Client: The target is a DUF6985 domain-containing protein from Oxalobacteraceae.

Target sequence: MFGLFKSRSYSDVHLGEFSLKNSYWRGRIVLDPNGEIPLALAGTRDAPDANALAEAYRLPASFPGWAPSIAQALFEHFEPYGEAIAAGEYPEAPDNVRDIKTPRDALSNSKLQFITVGRISGSMVTELGYVTEWDEEHTLGIRFHDGKFAELCGSTLRV

Starting binder: MNPFGVSYEEIKNMTAEELFEFLKERLTNREIIRFFIYMTKKGGEKEKEIFKKYFDYYKYYYYR

A model of the two together, with the target as the first chain:
């Protein structure tokens, strides 16, 4: 009976410990300057997908270079909110949201909450889960494929 | 009536599919987003309640 109530585990020499839950291998990754971020990797019952692991290994080196694409995607998502503020359609918008004028401002008013690496329509995709100051009801999924920005999902869930 | 010309009474009993068809016949994609922002941020409690779930669905499927 001992051990029947433990989740499956996977120990990775670079990324440390993962636990299997709901078909995802869950661990952590350290990104500069964000710190430790929850990471979920698709895989089988036995191990994370080798390609998902490979993408996760590349993240610390790749992530800083993604900042302009992330900032631009966040700012484009913000633009209808900025228009709504200007038109008086969002009267309770906080000052920090009203002051967003650039992609850098949008990024500065957002926070990376989690990362999921898995297949979407057959392609290995890294999805970065961002919460924002202008849309507190939704988490945004910023998706990268082959090291390049692919799309923003306007409402995603942590797996 | 809100600035988008869409009354709550017209739409309150629509399914999500009916609502999206109705809005797309009358508004651009940007105006639909603006309408949802308006209804969830400036609208009364009734408007906010109805539109939170539809906005979540619209953002997942149509706002990318």

Consultant: Nothing here is measured; every structure and effect on binding is a model's prediction.

Client: Trial 1 changes the binder's I to V at position 37, D to Y at position 56 and Y to T at position 63. Gain, loss or no change?

Consultant: A large predicted loss. Originally, I37 rests against target P80, Y81, A84 and Y90, while D56 and Y63 hydrogen-bond to target S155 and H77 respectively. The variant has no reliable placement, and no single mutation can be blamed.

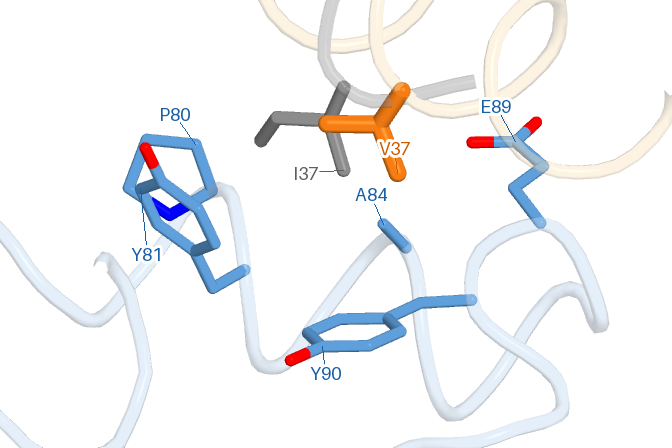
I to V at position 37, overlaid on the earlier pose near target P80, Y81 and Y90 (old side chain gray, new orange, target blue). Each close-up shows one of several predicted models, with close polar atoms joined by dashes; the text follows the consensus of the predictions, so the two can differ.

Client: Trial 2 makes K to R at position 52, D to L at position 56 and K to E at position 59. Better, worse or the same?

Consultant: About the same in prediction, so the start remains the incumbent. E59 loses the lysine's hydrogen bonds to target H77 and Y81, and faces target D135 with like charge instead of a salt bridge. R52's new bridge to target E137 may compensate, as may L56 lying against target H138 and S155.

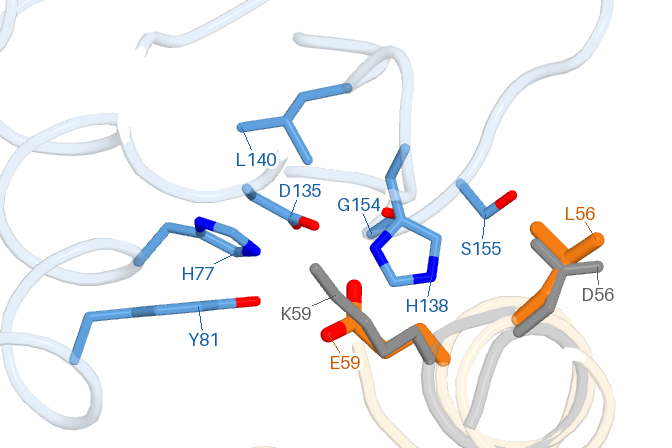
K to E at position 59 and D to L at position 56, near target D135 and H138.

Client: Sort trial 3 as stronger, weaker or unchanged: R to Y at position 30, I to T at position 33 and D to E at position 56.

Consultant: Much weaker, as modelled, with no dependable pose. The incumbent's R30 and I33 both touch target P80, and R30 pairs with target E83. Removing that charge and nonpolar cover may be costly.

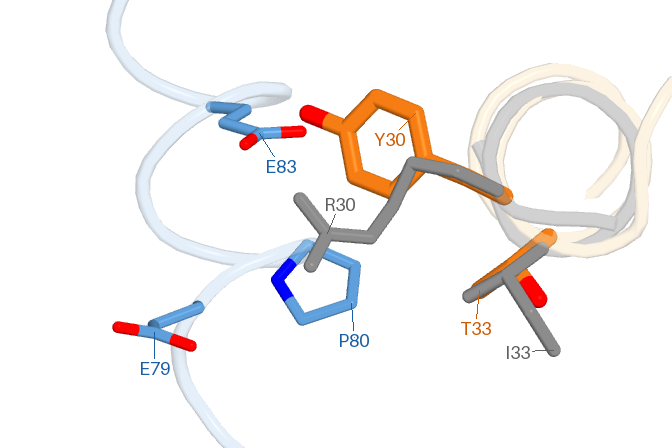
R to Y at position 30 and I to T at position 33, overlaid on the earlier pose near target P80 and E83.

Client: Would trial 4 outcompete the incumbent, with I to H at position 37, K to R at position 41 and K to L at position 42?

Consultant: No, it is predicted to lose heavily. The incumbent's I37 and K41 meet target Y90, and K42 meets target P91. Histidine may be too polar for isoleucine's site, but the variant's placement is too uncertain to tell.

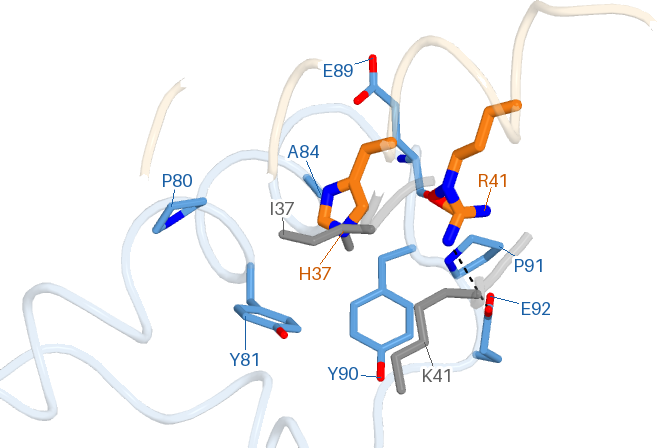
I to H at position 37 and K to R at position 41, near target Y81 and Y90.

Client: How does trial 5 affect the bound state, with R to I at positions 30 and 34 and R to Y at position 64?

Consultant: It is greatly destabilised in the model, leaving no convincing arrangement. R30 and R34 form salt bridges with target E83, and R34 also with target E89. Isoleucine cannot, which plausibly outweighs relieving R64's repulsion from target R143.

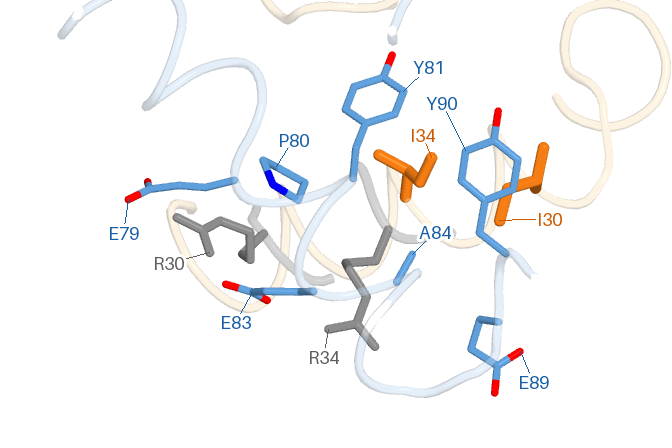
R to I at positions 30 and 34, near target E83 and E89.

Client: Gain, loss or no change from trial 6: F to Y at position 51, K to M at position 59 and Y to L at position 60?

Consultant: A large predicted gain, making this the incumbent. M59 keeps only target H138 among the lysine's partners, L60 leaves target C153 to graze the neighbouring loop, and Y51 makes no lasting contact. Elsewhere, R30 gains a bridge to target E79, and I33 reaches target Y81. Methionine may avoid the cost of burying a charge, but its contribution is not isolated.

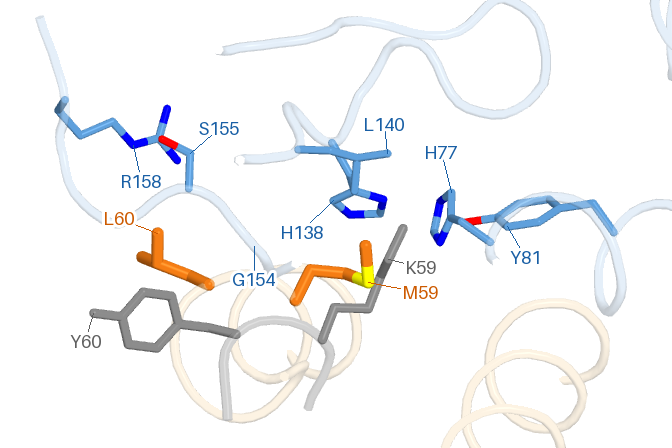
K to M at position 59 and Y to L at position 60, near target H138 and G154.

Client: Is trial 7 better, worse or the same, with Y to N at position 38, K to D at position 41 and R to K at position 64?

Consultant: Far worse, by prediction. D41 turns a salt bridge with target E92 into likely repulsion, and N38 only brushes target E89, where tyrosine sits snugly. K64 still faces the like charge of target R143.

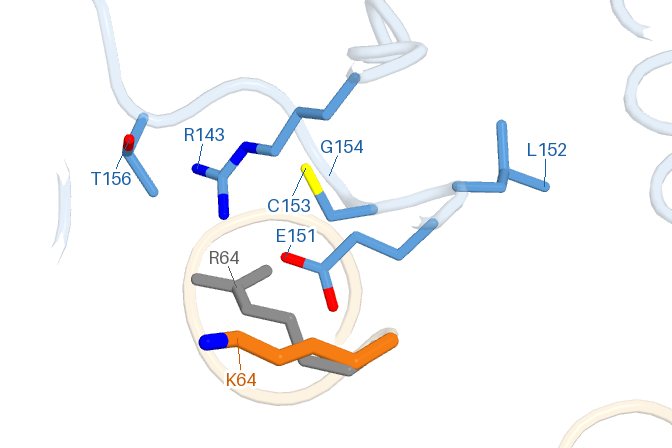
R to K at position 64, near target R143 and E151.

Client: Trial 8 has P to K at position 3, Y to K at position 38 and M to F at position 59. Which bin: stronger, weaker or unchanged?

Consultant: Predicted binding is roughly unchanged, so the incumbent stays. K38 bridges to target E89, F59 spreads across target H77, H138 and L140, and K3 finds no steady partner. The contacts don't explain why nothing improves.

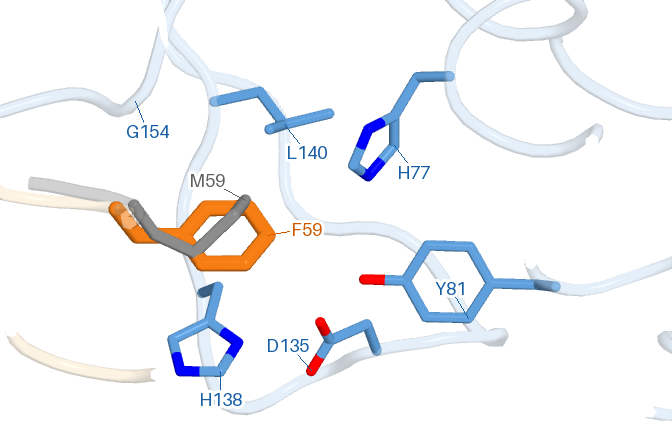
M to F at position 59, near target H77, H138 and L140.

Client: Would trial 9 beat the incumbent, with P to S at position 3, F to H at position 55 and L to E at position 60?

Consultant: No, it is expected to lose badly. The binder shifts: H55 meets target T156 and R158, whereas phenylalanine lies against target H138. E60 has no stable contact, and S3 still skims target E89. D56 also loses its hydrogen bond to target H138, suggesting that this histidine helps anchor the pose.

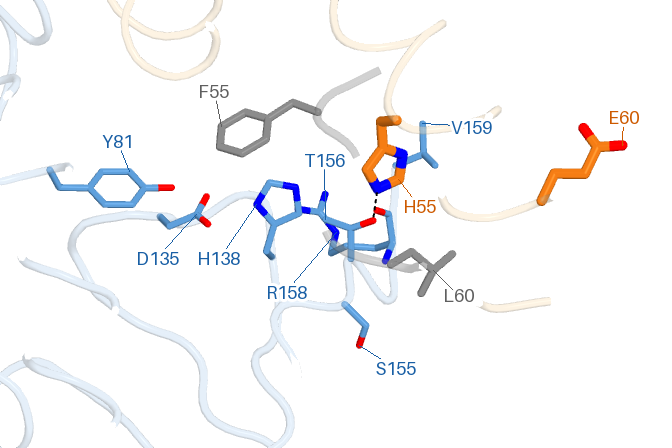
F to H at position 55 and L to E at position 60, near target H138, T156 and R158.

Client: What happens to the bound state in trial 10, with K to A at position 41, F to Y at position 55 and D to Q at position 56?

Consultant: It is strongly destabilised, as computed. A41 gives up target Y90 and the E92 bridge, and Q56 touches target H138 without aspartate's hydrogen bond. R34's bridge to target E83 also goes. Y55's new hydrogen bonds to target H77 and Y81 apparently cannot compensate.

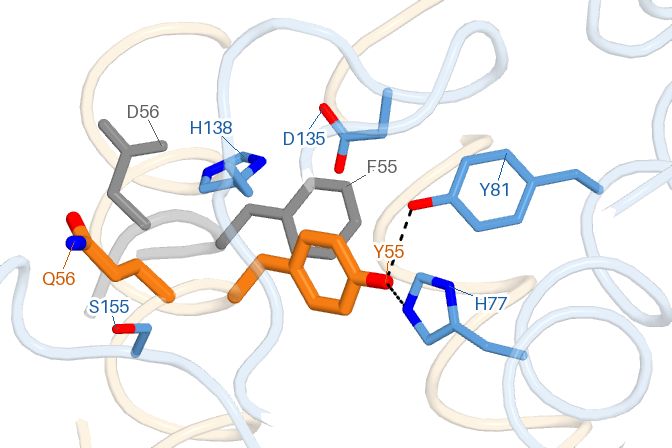
F to Y at position 55 and D to Q at position 56, near target H77, Y81 and H138.

Client: Trial 11 makes P to K at position 3, R to K at position 30 and K to N at position 42. Gain, loss or no change?

Consultant: A predicted gain, and it becomes the incumbent. K3 bridges to target E89, whose backbone hydrogen-bonds with N42. K30 keeps the bridge to target E79 but drops the one to E83. The added hold on E89 may explain the gain, though no mutation earns credit alone.

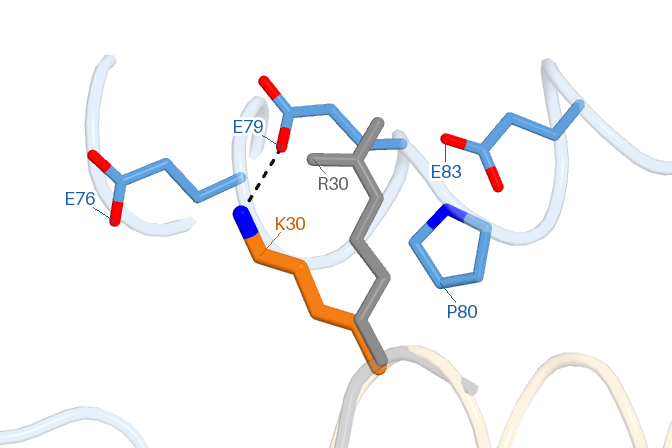
R to K at position 30, near target E79, P80 and E83.

Client: Better, worse or the same for trial 12: I to T at position 33, Y to A at position 54 and F to W at position 55?

Consultant: Worse, in the model. T33 still touches target P80 and Y81, W55 adds target Y81 to H138, and position 54 has no steady partner either way. These contacts leave the decline unexplained.

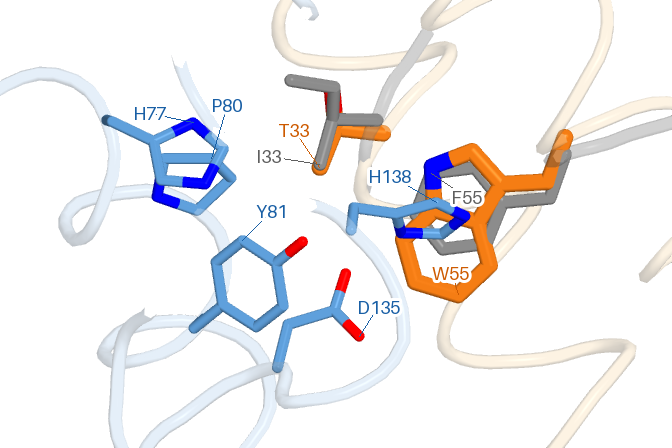
F to W at position 55 and I to T at position 33, near target P80, Y81 and H138.

Client: Sort trial 13 as stronger, weaker or unchanged: K to R at position 30, N to K at position 42 and M to Y at position 59.

Consultant: A weaker predicted binder. R30 regains target E83, and Y59 hydrogen-bonds to target H77 and Y81. However, K42 lets go of target E89, K3 no longer nestles against it, and Y63 loses its hydrogen bond to target H77. Those losses may outweigh the additions.

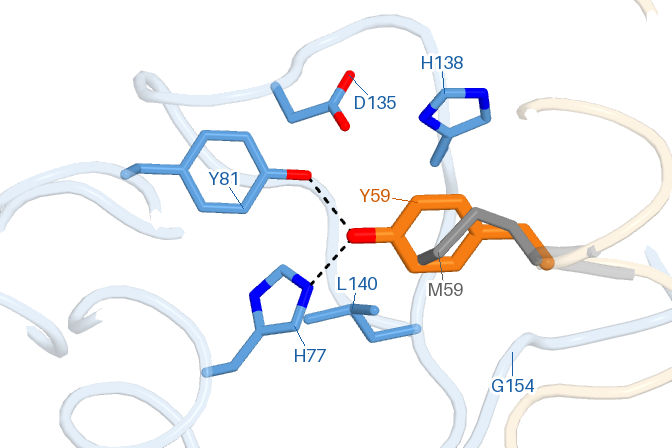
M to Y at position 59, near target H77, Y81 and H138.

Client: Would trial 14 outcompete the incumbent, with R to K at position 34, F to D at position 55 and R to N at position 64?

Consultant: No, it is predicted to fall far behind, with no trustworthy pose. The incumbent's R34 bridges target E83 and E89, F55 leans on target H138, and R64 pairs with target E151. Aspartate may be a poor substitute for a ring beside the acidic loop carrying H138.

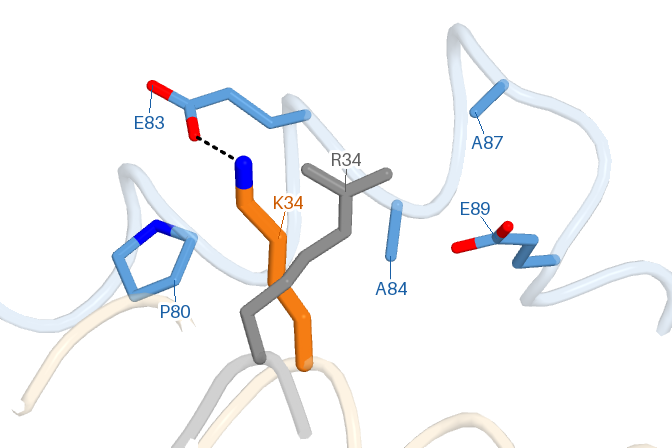
R to K at position 34, near target E83 and E89.

Client: How does the bound state fare in trial 15, with R to I at position 34, I to M at position 37 and L to H at position 60?

Consultant: It is severely destabilised in prediction, and its geometry is uncertain. Losing R34's bridges is a plausible cause. Methionine may also fit target P80 and Y81 less well than I37, while L60 has only glancing contacts to lose.

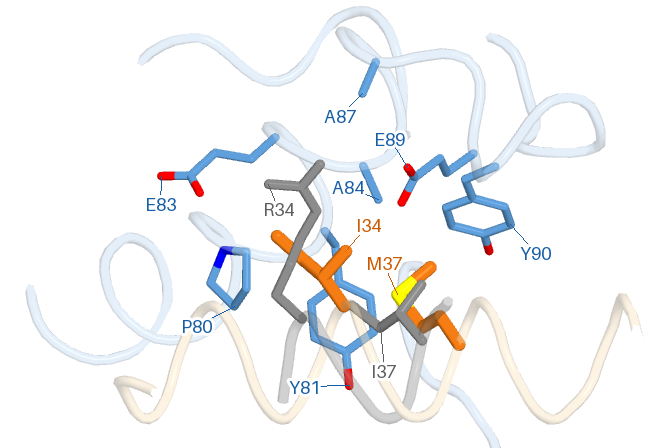
R to I at position 34 and I to M at position 37, near target P80, E83 and E89.

Client: Gain, loss or no change from trial 16: K to H at position 3, K to F at position 30 and M to E at position 59?

Consultant: A large computed loss, without a credible placement. The lysines bridging target E89 and E79 disappear, and an acid replaces the methionine beside target H138. That charge shift probably suits this acidic surface poorly.

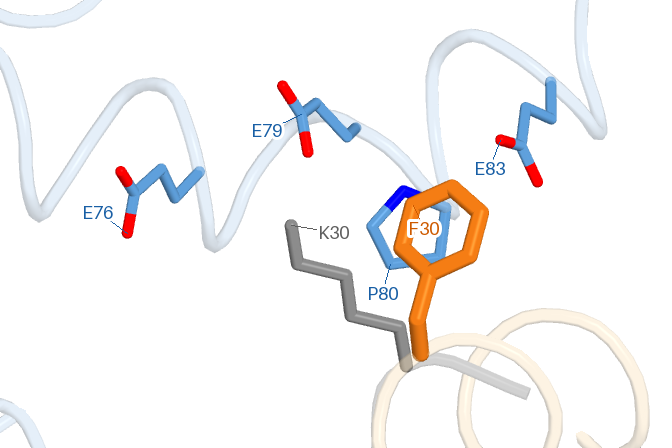
K to F at position 30, overlaid on the earlier pose near target E79 and P80.

Client: Which design is best overall?

Consultant: The trial 11 design, which also carries trial 6's mutations. It is predicted to bind far better than the start, with a confidently modelled interface.

Its sequence: MNKFGVSYEEIKNMTAEELFEFLKERLTNKEIIRFFIYMTKNGGEKEKEIYKKYFDYYMLYYYR

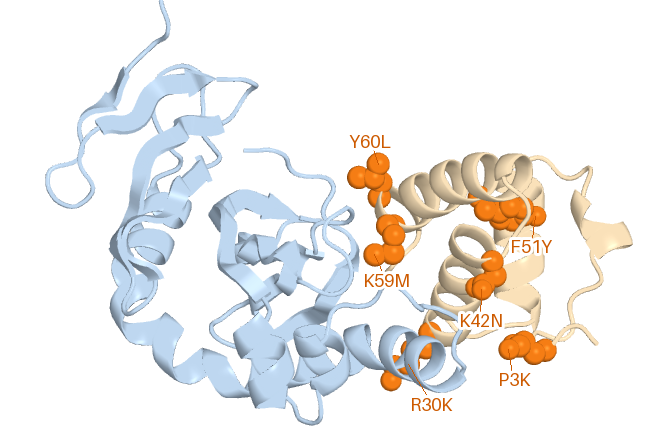
The final complex, with the target pale blue, the binder pale orange and side chains differing from the start as orange spheres.

Client: What does this target want from a binder?

Consultant: Since the mutations come in groups, each preference is an inference. The predictions favor positive side chains at binder positions 3, 30, 34 and 41, facing target E79, E83, E89 and E92, with N42 hydrogen-bonding to E89's backbone. They favor isoleucines at 33 and 37 over target P80 and Y81, and nonpolar residues against target H138: phenylalanine at 55, and methionine or perhaps phenylalanine at 59. Binder D56 and Y63 add hydrogen bonds to target H138 and H77.

They disfavor replacing binder R34, I37 or F55, stripping positive charge from position 30 or 41, and especially placing an acid opposite target E92. Extra contacts alone do not ensure better predicted binding.